# Reading a nanobody interface with a bacterial RNA-binding protein, one mutation at a time

The starting design is a 120-residue nanobody that sits against a helix and the neighbouring loops of its target, a bacterial RNA-binding protein (possibly a single domain of it).

Target sequence: MMEVYINDDFIKLQQVLKLARLVDEGSQAKFVINEGLVKLNGNICTQRGKKVVPGDKVYYDGNTVTVLKK

Starting nanobody: QLQLVESGGGLVQPGGSLRLSCEASGFTVGRNLIGWYRQAPGKQRELVAYITSGGLIDYADSVKGRFTISRDNAKNTVYLQMNSLRPEDTAIYYCAKIVVSRGPSGRVYWGKGTPVTVSS

In silico complex, binder last:
């Protein structure tokens, strides 16, 4: 189980992948999101700037990341 | 030489079924991330299903429960079973090798596509 804690009310989808260390760089995040390999709450999301809020779940490469507020 | 050859497309009535095949040469499907994409007229190409080297499978919301991806490593072939077809499934379907790079941008290697038309 993977968790990412944020101080703000939201975080961008691409930043979730980077904080969870599922991608190394923003270009990798852009590629996997644009190609449809990333799901937000069970649905493919191709918007790398999509606002992700606490309670949301992000899925990529067999990993589910839960976004939480500190 | 890397090649992906799709087959099995055609004309089918709504509610019908088709099975697409993707035969690969120049690489092993079982060691790669293989996906099926589709492109409807006037729309962007979209991923509808994939299977990883480890056998992890996932689907787009729009096809989940109706489409099934599978792999036969002995034949170096990936399949897409499409059931309960709808007119909105009309598209050219592409088999693809998806390369996710750690550093530079990834790359997608496409087949030539096989057309699927769902119409009365």
């Amino acid at each position: 189980m993977m968790e990412v804690y944020i101080n703000d009310d939201f975080i961008k989808l691409q930043q979730v992948l980077k904080l969870a260390r599922l991608v190394d760089e923003g270009s990798q995040a852009k590629f996997v999101i644009n190609e449809g390999l990333v799901k937000l709450n069970g649905n493919i999301c191709t918007q790398r700037g999509k606002k992700v809020v606490p309670g949301d779940k992000v899925y990529y490469d067999g990993n589910t990341v839960t976004v939480l507020k500190k | 030489q890397l090649q992906l050859v799709e087959s099995g497309g055609g004309l089918v009535q709504p509610g019908g079924s088709l099975r697409l095949s993707c035969e690969a040469s120049g690489f092993t499907v079982g060691r790669n991330l293989i996906g099926w994409y589709r492109q409807a007229p006037g729309k962007q190409r979209e991923l509808v299903a994939y299977i990883t080297s480890g056998g992890l499978i996932d689907y787009a919301d729009s096809v989940k429960g109706r489409f099934t991806i599978s792999r036969d490593n002995a034949k170096n072939t990936v399949y897409l079973q499409m059931n309960s077809l709808r007119p909105e499934d009309t598209a050219i379907y592409y088999c693809a090798k998806i390369v996710v790079s750690r550093g530079p941008s990834g790359r997608v290697y496409w087949g030539k596509g096989t057309p699927v038309t769902v119409s009365s």

All structures and binding effects here are computed, and it would take experiments to confirm them. Numbering runs sequentially along each chain and follows no antibody scheme.

The binder's CDR3 covers the helix, with Ile98, Val100 and Val108 gathered around target Phe31, while binder Arg102 forms a salt bridge with target Asp24. Binder Leu33, Leu47 and Tyr50 surround target Leu37. Further along, binder Asp58 pairs with target Lys39, and binder Leu56 rests on target Gly62.

## Leu56→Phe

This mutation puts an aromatic ring in place of the CDR2 leucine that lies against target Gly62. With it, the complex is predicted to be far less stable than the starting one.

No reliable bound arrangement emerges, so there are no new contacts to read. A rigid ring may be too bulky to lie so close to the target's backbone. Leu56 stays.

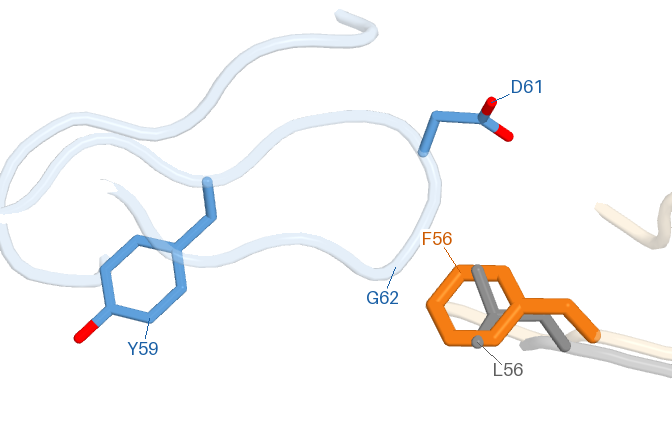
Leu56→Phe near target Tyr59, Asp61 and Gly62, with the old side chain gray, the new one orange and target residues blue. Dashes in these pictures mark polar contacts in a single prediction; the discussion ignores those that don't recur across predictions.

## Asp58→Asn

Binder Asp58, in CDR2, leans on target Lys39 and forms a salt bridge with it. Asparagine keeps the shape but removes the charge. Predicted binding deteriorates against the starting design.

Asn58 hydrogen bonds to target Lys39 and Tyr59. Target Leu37 gains contact with binder Ile98 but loses Leu33 and Leu47. Neutral hydrogen bonds probably do not make up for the charge pair.

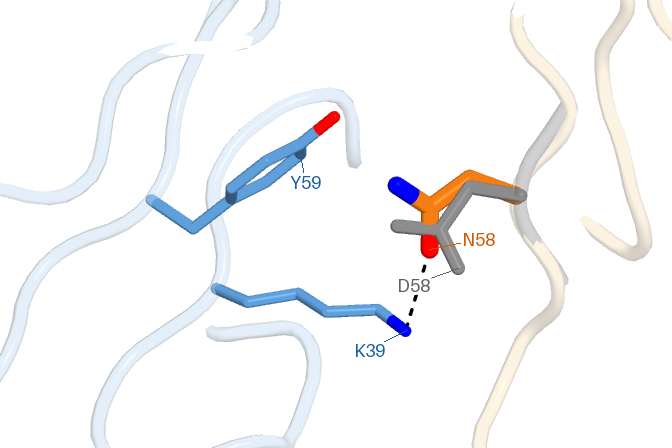
Asp58→Asn beside target Lys39 and Tyr59.

## Gly106→Val

Gly106 in CDR3 only grazes target Phe31. By the model's reckoning, the valine variant is a far weaker binder than the start.

Its placement on the target is uncertain. Valine branches right next to the backbone, which may prevent a loop shape that glycine allows.

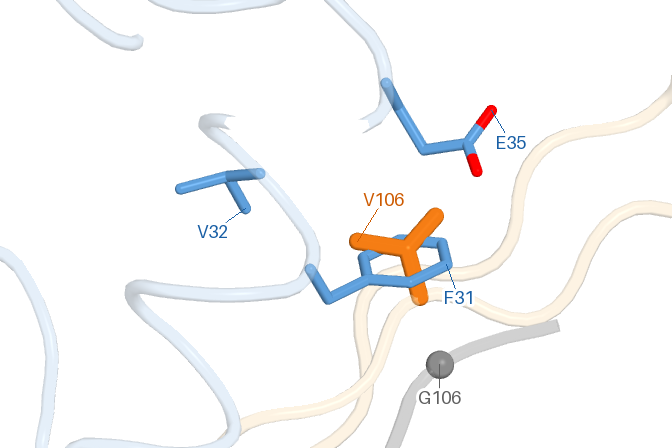
Gly106→Val laid onto the earlier design's pose, with target Phe31, Val32 and Glu35.

## Leu33→Tyr

Leu33 in CDR1 is part of the hydrophobic cluster around target Leu37. With tyrosine there, the modelled interaction loses much of its strength relative to the start.

The model finds no convincing way to dock this design. A long, hydroxyl-tipped ring plausibly overfills the space that leucine occupies.

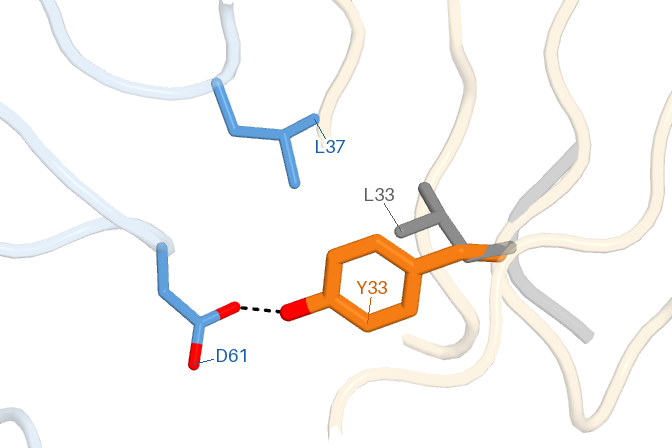
Leu33→Tyr with target Leu37 and Asp61.

## Asp58→Thr

Here the binder aspartate that pairs with target Lys39 becomes a neutral, branched threonine. This design is expected to associate far less readily than the start.

No dependable complex is predicted. Like asparagine, threonine gives up the charge, and its shorter polar reach may also rule out the substitute hydrogen bonds that asparagine makes.

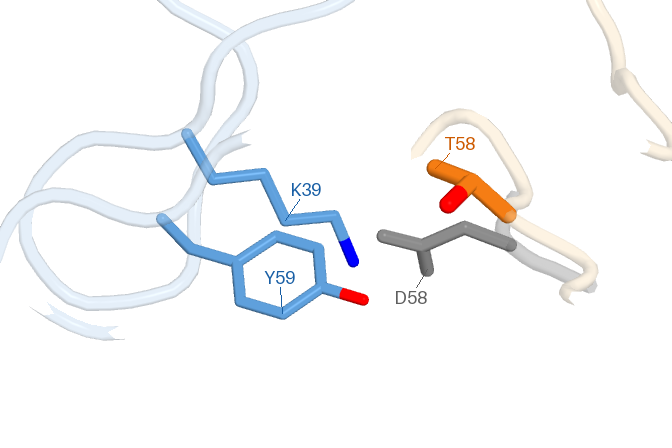
Asp58→Thr beside target Lys39 and Tyr59.

## Ser101→Ala

Ser101 in CDR3 brushes target Gln28, and alanine removes its hydroxyl. The complex is predicted to be more stable, making this the best design so far, and Ala101 is carried forward.

Ala101 still only brushes target Gln28. Binder Asp58 loses its packing on target Lys39 but keeps the salt bridge, and binder Asp61 leaves target Asn43. These contacts do not explain the gain.

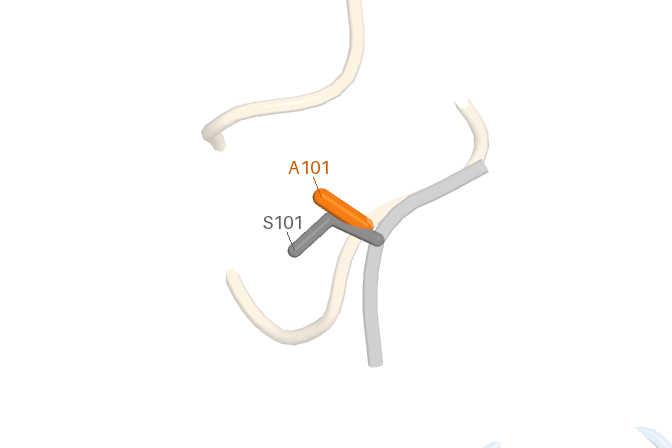
Ser101→Ala, with no target residue close enough to be drawn.

## Gly30→Ser

Gly30 in CDR1 has no lasting contact with the target. With serine in its place, computed binding holds about steady against the best design so far.

Ser30 does not engage the target either, which probably accounts for the indifference. Glycine is retained.

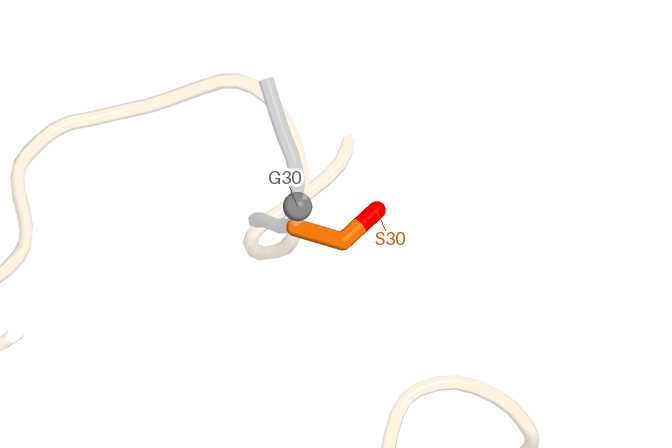
Gly30→Ser, with no target residue near enough to show.

## Gly106→Asn

The binder glycine that skims target Phe31 now becomes asparagine. The model rates this a stronger binder than the best design so far, so Asn106 is carried forward with Ala101.

Asn106 packs against target Phe31, and binder Arg102 gains contact with target Glu25. A flat amide can lie against an aromatic ring, and asparagine tolerates glycine-like backbone angles much better than valine does. Either property could explain why the two replacements differ.

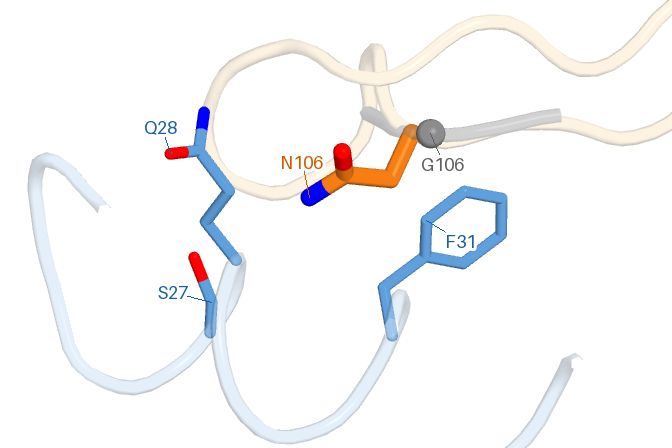
Gly106→Asn with target Ser27, Gln28 and Phe31.

## Gly30→Ser, with Asn106 present

Binder Gly30, still without a steady partner on the target, is changed to serine in the updated design. The predicted interaction keeps roughly the strength of the best design so far.

Once again serine makes no persistent contact, suggesting that this position lies outside the working interface. The mutation is not kept.

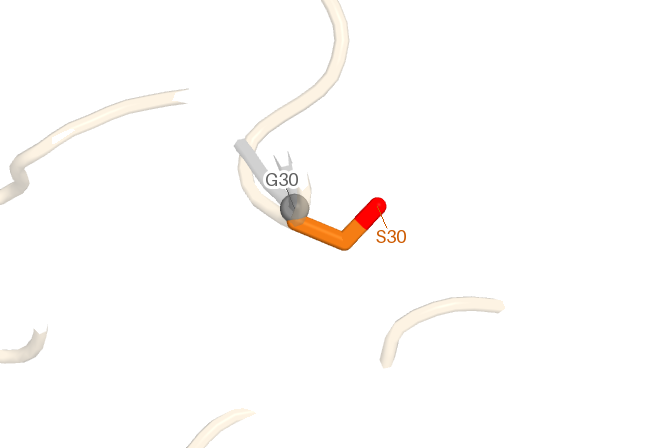
Gly30→Ser, with no target residue within drawing distance.

## Arg102→Lys

Arg102 in CDR3 lies against target Asp24 and Glu25 and forms a salt bridge with Asp24. The lysine variant is expected to associate about as readily as the best design so far.

Lys102 touches both acidic residues but lacks the salt bridge. Meanwhile, binder Ile98 reaches target Leu37, and binder Lys64 no longer sits near the like-charged target Lys39. Either these changes offset the loss, or this bridge contributes little. Arg102 stays.

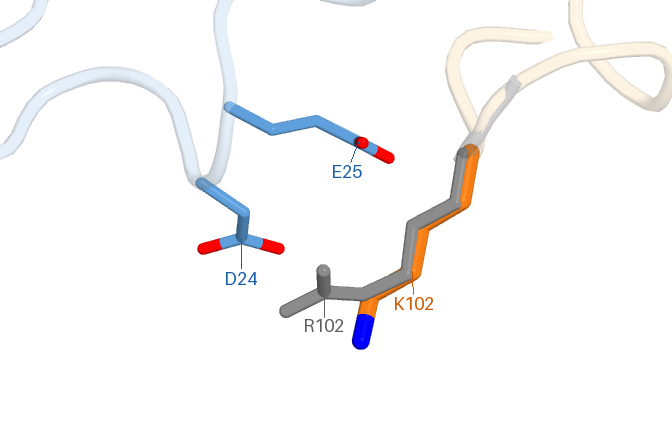
Arg102→Lys beside target Asp24 and Glu25.

## Arg107→Met

Arg107 in CDR3 makes only glancing contact with target Phe31. If it becomes an uncharged methionine, the complex is predicted to be far less stable than with the best design so far.

The variant has no trustworthy bound position, and the slight original contact does not explain so large a drop. Arginine might support the loop's shape or provide useful charge near an acidic part of the target.

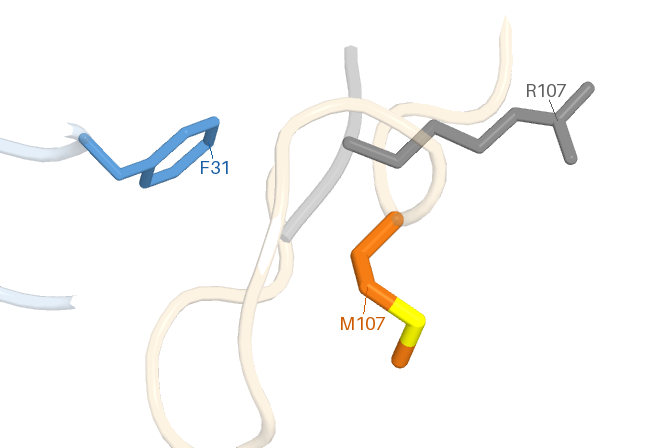
Arg107→Met near target Phe31.

## Leu56→Thr

In the best design so far, binder Leu56 rests on target Asp61 and Gly62. With the smaller, more polar threonine, predicted binding weakens.

Thr56 loses that packing and only grazes target Tyr59. Together with the phenylalanine result, this suggests a narrow size window, in which leucine reaches the target loop without crowding it.

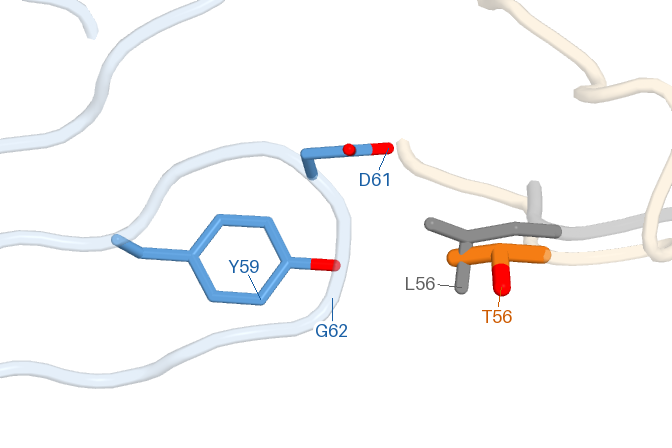
Leu56→Thr with target Tyr59, Asp61 and Gly62.

## Val108→Lys

Val108 in CDR3 sits against target Phe31 and Glu35, and lysine brings a positive charge to that spot. By the model's estimate, the variant binds far more weakly than the best design so far.

Lys108 does form a salt bridge with target Glu35, but it gives up Phe31, and binder Leu33 comes away from target Leu37. The new charge pair is apparently worth much less than the lost hydrophobic packing.

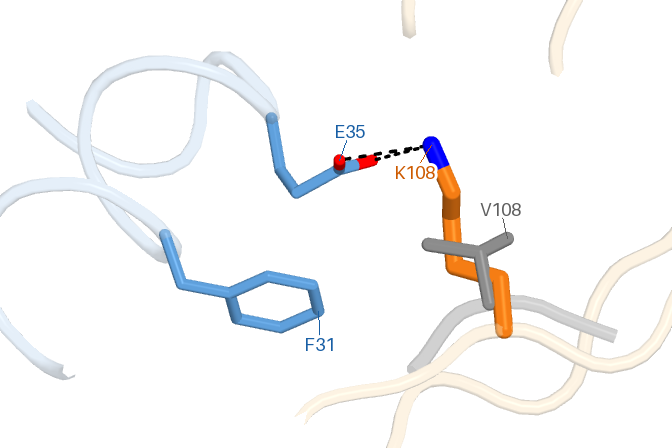
Val108→Lys beside target Phe31 and Glu35.

## Asp58→Asn, with Ala101 and Asn106 present

Binder Asp58 now holds target Lys39 through the salt bridge alone. With asparagine, the modelled interaction loses strength against the best design so far.

Asn58 again hydrogen bonds to target Lys39 and Tyr59. Binder Tyr37 gains a hydrogen bond to the backbone of target Glu35, and target Leu37 trades binder Leu47 for Ile98. Binder Leu56 and Arg102 lose their packing on target Asp61 and Glu25, respectively. A setback in both backgrounds points to the negative charge as the useful feature.

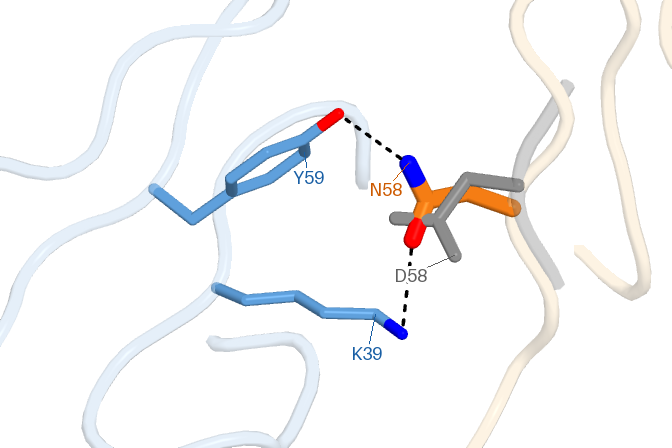
Asp58→Asn with target Lys39 and Tyr59.

## Tyr50→Phe

Tyr50 in CDR2 presses on target Leu37, and phenylalanine removes only its hydroxyl. This variant is expected to associate less readily than the best design so far.

Phe50 keeps the same contact, so the contacts leave the decline unexplained. The hydroxyl may suit the partly polar surroundings. Tyr50 stays.

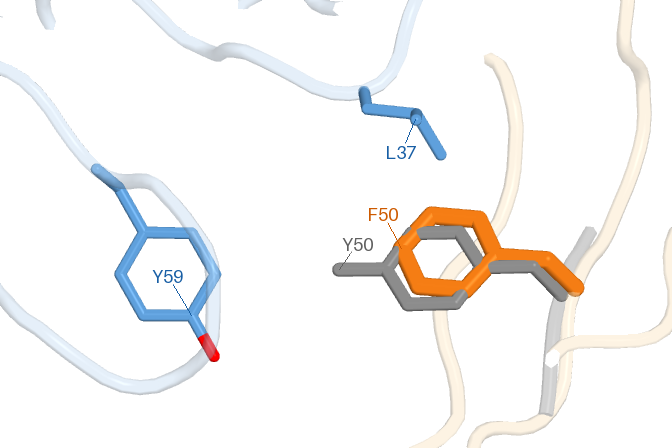
Tyr50→Phe near target Leu37 and Tyr59.

## Thr52→Asn

Thr52 in CDR2 has no consistent contact with the target. With asparagine there, the complex is predicted to be more stable than with the best design so far, and Asn52 is kept.

Asn52 hydrogen bonds to target Asp61, and binder Ile98 adds packing on target Leu37. The amide extends further than threonine's hydroxyl, probably just enough to reach a partner at the interface edge.

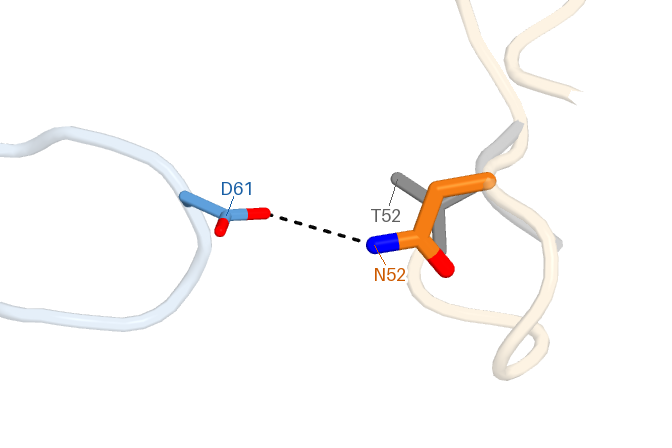
Thr52→Asn beside target Asp61.

## Val100→Leu

Val100 in CDR3 nestles among target Gln28, Phe31 and Val32. Leucine is also hydrophobic, but longer. The model makes this variant a weaker binder than the best design so far.

Of those partners, Leu100 keeps only Phe31, and binder Leu33 loses target Leu37. Valine seems to fit a shallow notch on the helix, where the extra length may nudge the binder out of place. Val100 stays.

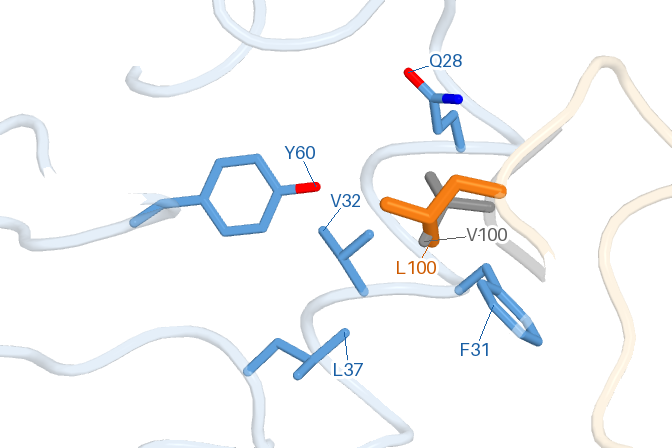
Val100→Leu with target Gln28, Phe31, Val32, Leu37 and Tyr60.

## Ser101→Ala, Gly106→Asn and Thr52→Asn together

The best design overall carries these three mutations. It is predicted to bind far better than the start, and its interface is modelled with confidence.

Final nanobody: QLQLVESGGGLVQPGGSLRLSCEASGFTVGRNLIGWYRQAPGKQRELVAYINSGGLIDYADSVKGRFTISRDNAKNTVYLQMNSLRPEDTAIYYCAKIVVARGPSNRVYWGKGTPVTVSS

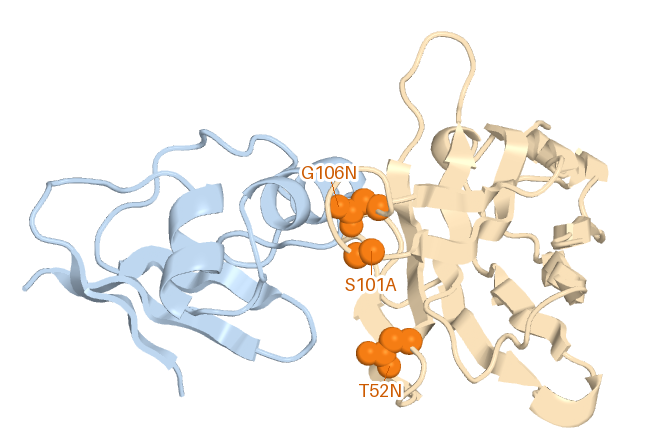
The whole final complex, with the target pale blue, the binder pale orange and side chains that differ from the start as orange spheres.

## What this target wants from a binder

The predictions favor closely fitted packing around target Phe31 and Leu37. Binder Ile98 touches both in the final design. Compact valines at binder positions 100 and 108, along with Asn106, suit Phe31, while binder Leu33, Leu47 and Tyr50, hydroxyl included, suit Leu37. Binder Leu56 appears well sized for the target loop at Asp61 and Gly62.

Around that core, they favor a negative charge at binder position 58 for target Lys39, and an amide at position 52 for target Asp61. Binder Tyr37 hydrogen bonds to target Glu35, and backbone hydrogen bonds link binder Tyr59, Ala101 and Gly103 to target Lys39, Gln28 and Ser27, respectively. On the binder, alanine is preferred to serine at 101 and arginine to methionine at 107, for less clear reasons. Serine at 30 and lysine at 102 make little difference.

The predictions argue against extra bulk at binder positions 33, 56 and 100, a short polar residue at 56, valine at 106 and loss of the charge at 58. They also disfavor trading the hydrophobic contact at 108 for a salt bridge.